# Fitting a nanobody to a helix-turn-helix regulator

A tyrosine, with its broad aromatic ring, sits among leucines on a helical surface of a helix-turn-helix transcriptional regulator from Exiguobacterium. This surface and its neighboring loops form the target site for a nanobody (VHH). Every structure and binding outcome described here comes from computation rather than experiment.

Target sequence: MVSTKNQTLIELRKSLEMNQEEFGNYLGVAKSTVSYWENGGTPSGKRIVDVSRKLGLNFGKYFFGNHVQES

Starting nanobody: QVQLQESGGGLVQAGGSLRLSCAASGRSFRAYTFGWFRQAPGKEREFVAAINGLSGSTKYVDSVKGRFTISRDNSKNTVYLEMNSLKPEDTAVYYCGALWGIFGDPEDPDDYDYWGQGTQVTVSS

A model of the two together, with the target as the first chain:
Amino acid sequence: MVSTKNQTLIELRKSLEMNQEEFGNYLGVAKSTVSYWENGGTPSGKRIVDVSRKLGLNFGKYFFGNHVQES
Amino acid sequence: QVQLQESGGGLVQAGGSLRLSCAASGRSFRAYTFGWFRQAPGKEREFVAAINGLSGSTKYVDSVKGRFTISRDNSKNTVYLEMNSLKPEDTAVYYCGALWGIFGDPEDPDDYDYWGQGTQVTVSS
Repeated sequence: MVSTKNQTLIELRKSLEMNQEEFGNYLGVAKSTVSYWENGGTPSGKRIVDVSRKLGLNFGKYFFGNHVQES
Repeated sequence: QVQLQESGGGLVQAGGSLRLSCAASGRSFRAYTFGWFRQAPGKEREFVAAINGLSGSTKYVDSVKGRFTISRDNSKNTVYLEMNSLKPEDTAVYYCGALWGIFGDPEDPDDYDYWGQGTQVTVSS
């Protein structure tokens, strides 16, 4: 079973100098949710809208179109 | 954990200018929302300005719009408040605060996690 890593999200988290637990705390989600997202899972549309509003930027861009699935 | 140190306060004539600095030490400077608040004697701590960490968007209380500018320098881990056209009613102790996470209200001092010691600004007529 092979999952596609979300490198864009991983790079954001690392640029903020956070581990997965800290990033989850920052976003109001569990560490396991961050891990799920970083391994190719996606948030609900509602979650994307809510987080985007609080951050003041388009959070969805970290999950659409920019990461490439490895073969 | 971030530690905050304000500087730049002082005595200035009405119409004058000051620039306050808030030096932050610790990790993850870019993640915090930073706010400037002020407290005059006998009054509650009042929101002045905030700058969002990731987006860089800013908010100001109406009484300082057009006169005060909040900014940040990520290379120096420092937040600034440029204060122009100062009035006697701007006299207060100015505090820098840091807010972790995406859920806090940047205008509510009770939502801030870390505070500096404050710097006195006195505007004489």

Residues are numbered sequentially along each chain, without an antibody numbering scheme. In the starting model, the binder's CDR1 lies along the target's Ser15 to Glu17 and reaches Glu22 and the tyrosine, Tyr26. CDR2 meets the target's Leu16, Leu55 and Gly56. CDR3 spans Met18, the stretch from Asn25 to Gly28, and Val51, Lys54 and Leu55.

Each mutant carries one replacement in the binder and is compared with the running best, initially the starting nanobody.

## 1. Phe103Leu

The predicted binding call for Phe103Leu is a gain. In CDR3, phenylalanine rests against the target's Leu27, Gly28 and Lys54, whereas the smaller leucine keeps only Gly28. The contacts do not explain the improvement, although leucine may be easier to accommodate than a rigid ring. This mutant becomes the running best.

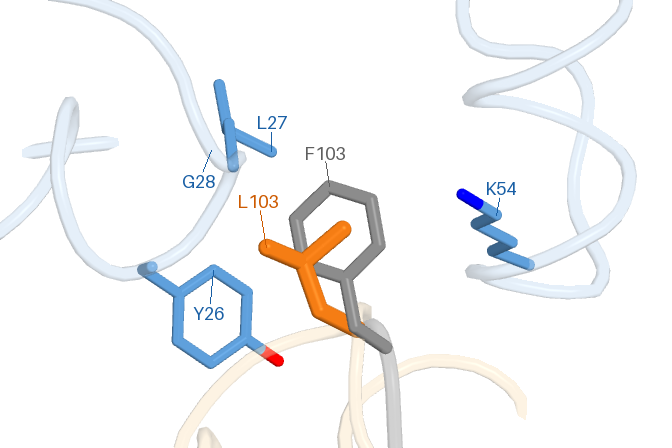
Phe103Leu near the target's Tyr26, Leu27, Gly28 and Lys54, with the old side chain gray, the new one orange and target residues blue. These views use one predicted model apiece and draw its polar contacts as dashes; only those that persist from model to model count as bonds in the text.

## 2. Ser28Ala

Ser28Ala is computed to destabilize binding. The CDR1 serine hydrogen-bonds to the backbone of the target's Leu16 and Glu17. Alanine has no hydroxyl and retains only a bond from its own backbone to Glu17, which suggests that the hydroxyl helps fasten CDR1 to the target. Serine stays.

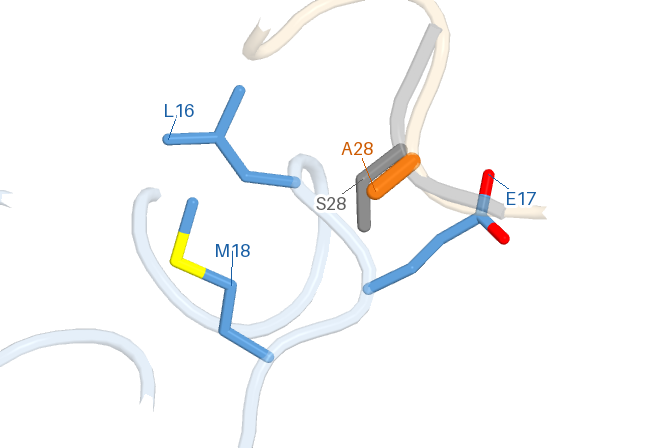
Ser28Ala beside the target's Leu16, Glu17 and Met18.

## 3. Leu103Arg

Against the running best, Leu103Arg loses on predicted affinity. Leucine lies against the target's Gly28, but arginine finds no lasting partner. A long, charged side chain probably prefers solvent to this small patch, particularly with the target's positive Lys54 nearby. Leucine is retained.

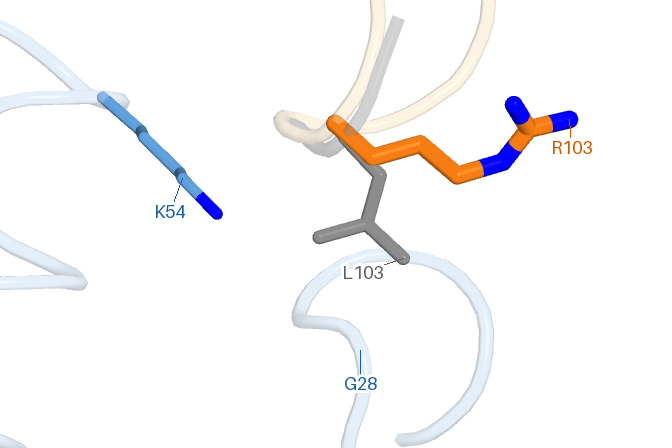
Leu103Arg with the target's Gly28 and Lys54.

## 4. Arg27Glu

Under Arg27Glu, modelled binding is far worse. The CDR1 arginine forms a salt bridge with the target's Glu22 and a hydrogen bond to the backbone of Glu17. Glutamate makes neither and only grazes Glu17, presumably repelled by these acidic neighbors.

The effect spreads: the binder's Ser28 and Ala31 lose hydrogen bonds to Glu17 and Tyr26, and its Ser55 leaves Gly56. New contacts from CDR2 to the target's Leu12 and Gly56 do not compensate. Arginine stays.

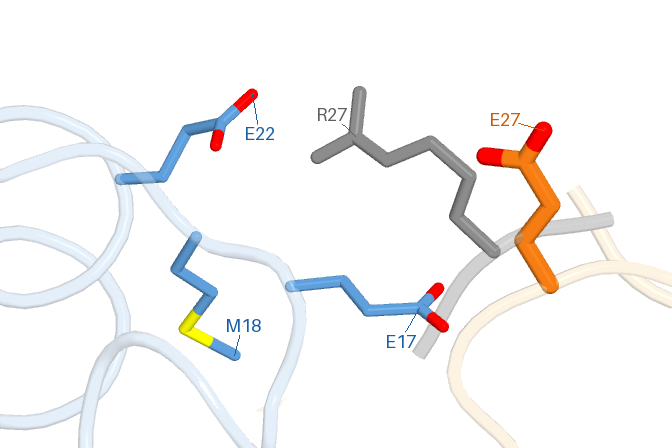
Arg27Glu near the target's Glu17, Met18 and Glu22.

## 5. Ile102Leu

With Ile102Leu, the predicted affinity falls. This CDR3 isoleucine nestles among the target's Tyr26, Leu27, Val51, Lys54 and Leu55, and its backbone hydrogen-bonds to that of Tyr26. Leucine keeps all of these partners, so the contacts alone give no explanation. The two residues are isomers, and moving the branch one carbon outward may spoil a close fit. Isoleucine is kept.

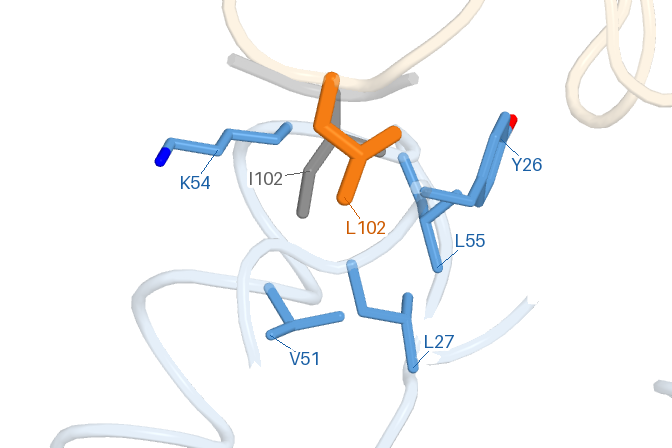
Ile102Leu among the target's Tyr26, Leu27, Val51, Lys54 and Leu55.

## 6. Asn52Leu

The computed call for Asn52Leu is a gain in binding. In CDR2, asparagine only brushes the target's Lys54 and Leu55. Leucine brushes these and Gly56, too small a difference to account for the result. A nonpolar side chain may suit the surroundings of Leu55 better than an amide does, or may help shape the loop. This mutant, which also carries Phe103Leu, becomes the running best.

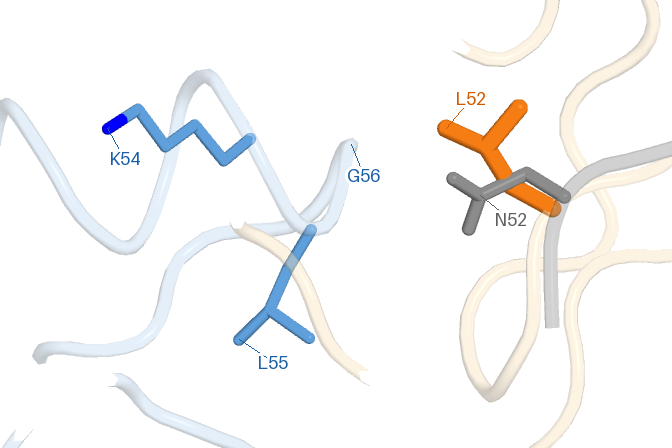
Asn52Leu beside the target's Lys54, Leu55 and Gly56.

## 7. Ile102Val

Ile102Val is predicted to be strongly destabilizing for binding. Valine keeps isoleucine's branching and the backbone bond to the target's Tyr26, but it is a carbon shorter and no longer reaches Val51. The binder's Leu103 picks up the target's Lys54, yet the pocket is probably left underfilled. The running best is unchanged.

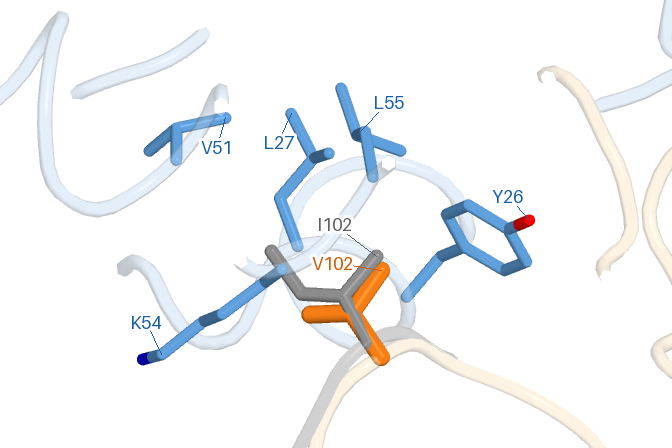
Ile102Val with the target's Tyr26, Leu27, Val51, Lys54 and Leu55.

## 8. Trp100Pro

Trp100Pro loses to the running best on modelled affinity. The CDR3 tryptophan covers the target's Met18, Glu22 and Tyr26 and hydrogen-bonds to Asn25. Proline makes only glancing contact with Tyr26, while the binder's Ala31 and Leu103 gain contacts with Leu16 and Lys54, respectively. Proline both removes the large ring and constrains the backbone, and this mutant alone cannot separate the two effects. Tryptophan stays.

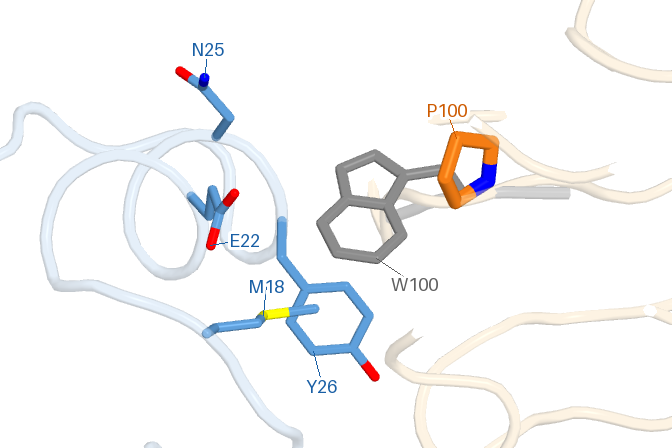
Trp100Pro near the target's Met18, Glu22, Asn25 and Tyr26.

## 9. Leu54Met

Under Leu54Met, predicted binding is essentially unaffected. In the running best, this CDR2 leucine leans on the target's Leu16. The longer, flexible methionine also reaches Leu12, Leu55 and Leu57, and the binder's Arg30 gains a hydrogen bond to the backbone of Ser15. Either nonpolar side chain appears adequate for this leucine-rich patch, and touching more residues brings no clear benefit. Leucine is retained.

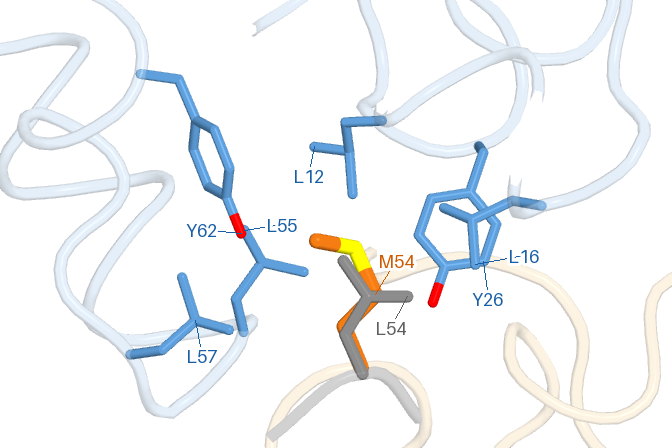
Leu54Met with the target's Leu12, Leu16, Tyr26, Leu55, Leu57 and Tyr62.

## 10. Ile102Ala

With Ile102Ala, the expected affinity falls sharply. Alanine touches only the target's Lys54 and Leu55, giving up Tyr26, Leu27, Val51 and the backbone hydrogen bond. The binder's Leu103 moves from Gly28 to Lys54, and its Ser55 loses a bond to the backbone of Leu55. A methyl group seems much too small to keep CDR3 seated, and isoleucine stays.

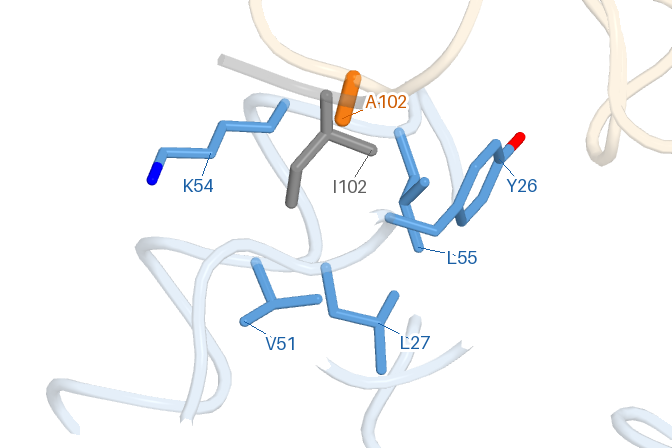
Ile102Ala among the target's Tyr26, Leu27, Val51, Lys54 and Leu55.

## 11. Ser55Thr

The predicted call for Ser55Thr is a large loss of binding. The CDR2 serine hydrogen-bonds to the backbone of the target's Leu55 and lies against Gly56 and Leu57. Threonine preserves the contacts with Gly56 and Leu57 but loses the bond. It still has a hydroxyl, so its extra methyl group probably prevents the necessary alignment. Serine is kept.

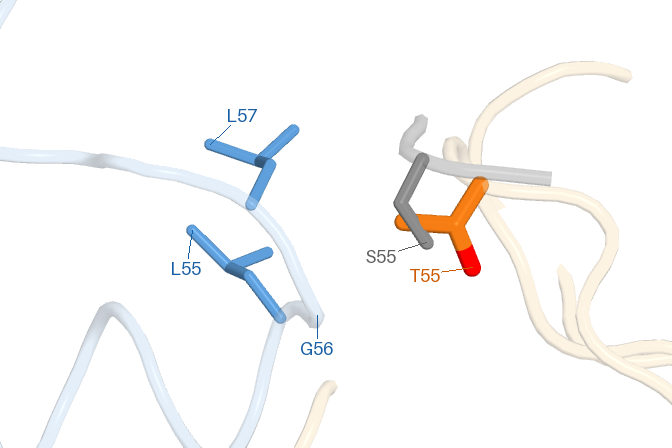
Ser55Thr beside the target's Leu55, Gly56 and Leu57.

## 12. Trp100Ser

Trp100Ser is computed to be about neutral for binding. Serine gives up tryptophan's contacts with the target's Met18, Glu22 and Asn25 and merely skims Tyr26, while the binder's Ala31 gains Leu16. The large ring thus appears dispensable despite its broad footprint. Since proline sheds the same contacts and fares worse, its penalty more likely comes from its effect on the backbone. With no clear gain, tryptophan remains.

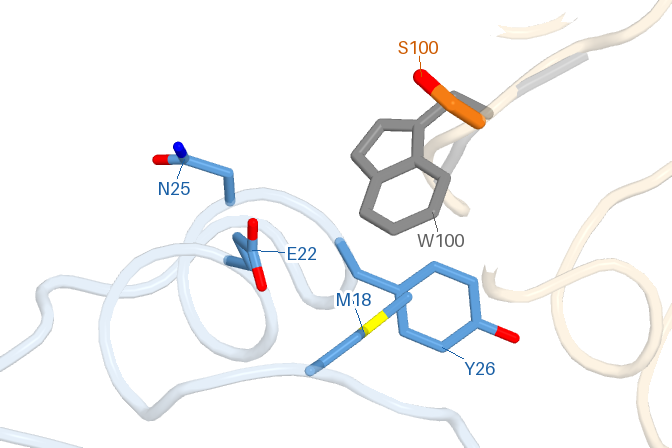
Trp100Ser with the target's Met18, Glu22, Asn25 and Tyr26.

## 13. Gly53Phe

Against the running best, Gly53Phe loses heavily on predicted affinity. This CDR2 glycine makes only faint contact with the target's Tyr26 and Leu55. Phenylalanine presses against Lys54 and Leu55, but the binder's Leu103 comes away from Gly28. The ring may crowd the adjacent CDR3, or CDR2 may need a backbone shape that glycine adopts more readily. Glycine stays.

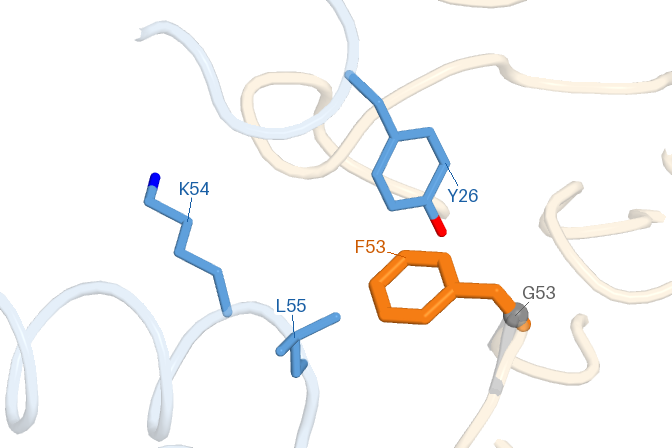
Gly53Phe near the target's Tyr26, Lys54 and Leu55.

## 14. Ala31Leu

Under Ala31Leu, modelled binding is much worse. The CDR1 alanine sits against the target's Tyr26 and hydrogen-bonds to it through its own backbone. With leucine, the complex cannot be modelled reliably, so no new contacts can be described. Lack of room beside the tyrosine is a plausible cause. Alanine is retained.

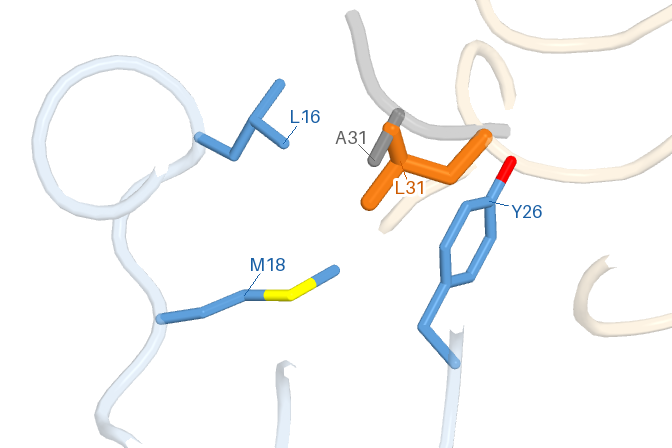
Ala31Leu with the target's Leu16, Met18 and Tyr26.

## 15. Ile102Phe

With Ile102Phe, the computed affinity drops steeply. The ring still touches the target's Tyr26, Leu27, Lys54 and Leu55, but the Val51 contact and the backbone bond to Tyr26 disappear. The binder's Ser55 also loses its bond to Leu55, and its Leu103 leaves Gly28. Smaller, larger and isomeric replacements all fare worse here, suggesting a pocket that selects for shape as well as hydrophobicity. Isoleucine stays.

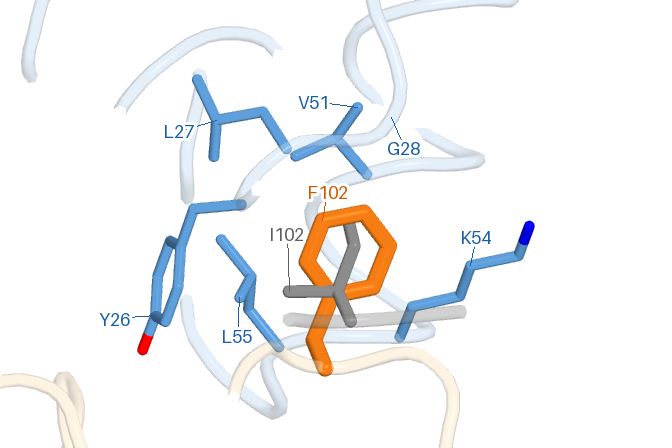
Ile102Phe among the target's Tyr26, Leu27, Gly28, Val51, Lys54 and Leu55.

## 16. Gly101Asp

The modelled binding call for Gly101Asp is a large loss. This CDR3 glycine only grazes the target's Tyr26, and aspartate holds no contact at all. The larger changes fall on either side: the binder's Trp100 loses its hydrogen bond to Asn25, and Ile102 loses both its backbone bond to Tyr26 and its reach to Val51. Adding a side chain apparently displaces the loop, so glycine is kept.

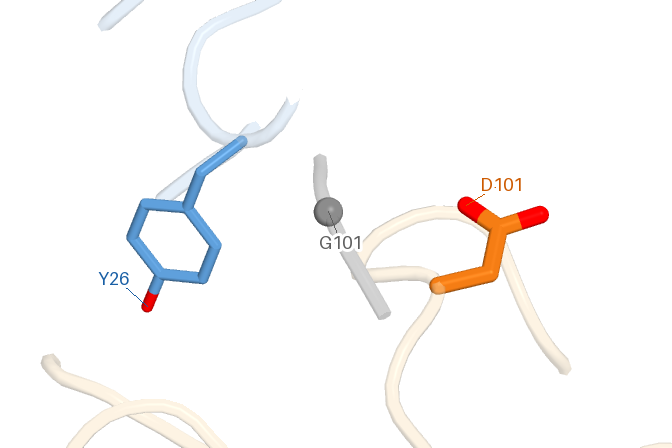
Gly101Asp beside the target's Tyr26.

## 17. Ser28Gly

Ser28Gly is predicted to destabilize binding. Serine's hydrogen bonds to the backbone of the target's Leu16 and Glu17 vanish, and glycine forms no persistent contact in their place. Glycine and alanine both lack the hydroxyl and both fare worse, which supports a role for that group. Serine stays.

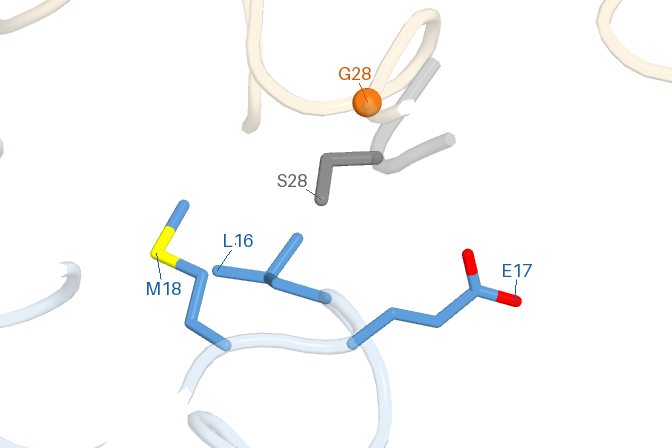
Ser28Gly near the target's Leu16, Glu17 and Met18.

## 18. Gly101Leu

Gly101Leu loses to the running best by a wide margin in predicted affinity. Leucine does not keep even glycine's light touch on the target's Tyr26. The binder's Ile102 again loses Val51 and the backbone bond to Tyr26, its Ser55 loses the bond to Leu55, and its Leu103 gains Lys54. Charged and nonpolar side chains cause similar disruption, pointing to space or backbone geometry as the constraint. Glycine remains.

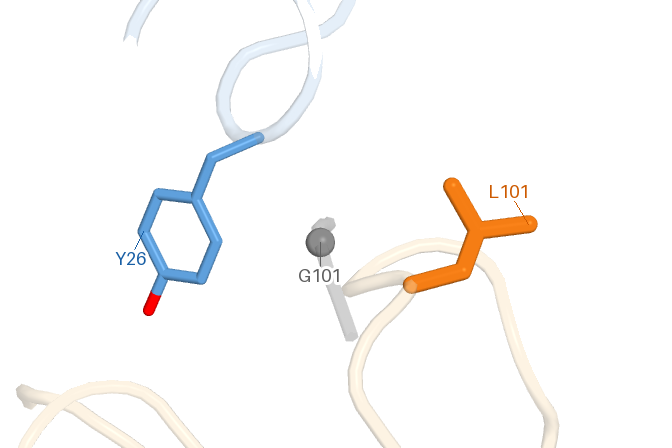
Gly101Leu with the target's Tyr26.

## 19. Ala31Val

Under Ala31Val, predicted binding is worse. Valine keeps alanine's contact and backbone bond with the target's Tyr26 and adds Leu16 and Met18. However, the binder's Ser28 loses its hydrogen bond to Leu16, and Arg30 loses its bond to Ser15. The extra bulk seems to push CDR1 out of position, consistent with the heavier penalty for the larger leucine. Alanine stays.

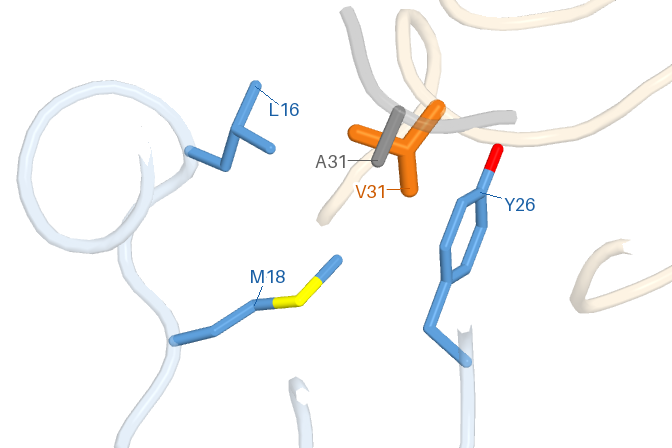
Ala31Val near the target's Leu16, Met18 and Tyr26.

## The resulting design

The best design overall is Asn52Leu/Phe103Leu. It is predicted to bind far better than the starting nanobody, although its modelled interface is only moderately certain.

Final nanobody: QVQLQESGGGLVQAGGSLRLSCAASGRSFRAYTFGWFRQAPGKEREFVAAILGLSGSTKYVDSVKGRFTISRDNSKNTVYLEMNSLKPEDTAVYYCGALWGILGDPEDPDDYDYWGQGTQVTVSS

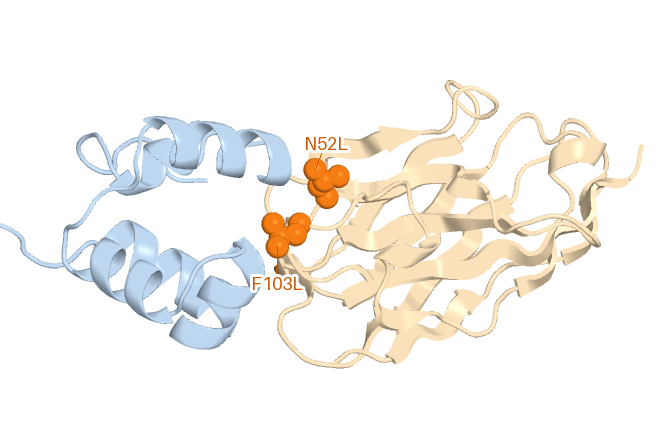
The whole final complex, with the target pale blue, the binder pale orange and the side chains that differ from the start as orange spheres.

## What this target wants from a binder

The predictions favor a closely fitted hydrophobic anchor flanked by precise polar contacts. Isoleucine at binder position 102 supplies the anchor, filling the space among the target's Tyr26, Leu27, Val51, Lys54 and Leu55 while bonding to the Tyr26 backbone. On the flanks, they favor arginine at binder position 27, opposite the target's Glu22, and serines at 28 and 55, which bond to exposed target backbone.

Small residues appear to let these contacts form: glycine at binder positions 53 and 101, and alanine at 31. Leucine is preferred to asparagine at 52, and to phenylalanine or arginine at 103, although the contacts do not explain its advantage over the starting residues. There is some latitude at 54, which accepts leucine or methionine, and at 100, which accepts tryptophan or serine.

The predictions argue against negative charge at binder position 27, proline at 100, removing the hydroxyl at 28, added bulk at 31, 53, 55 or 101, and even conservative replacements at 102. On this surface, preserving the anchor's fit and the hydrogen bonds around it appears to matter more than touching additional target residues.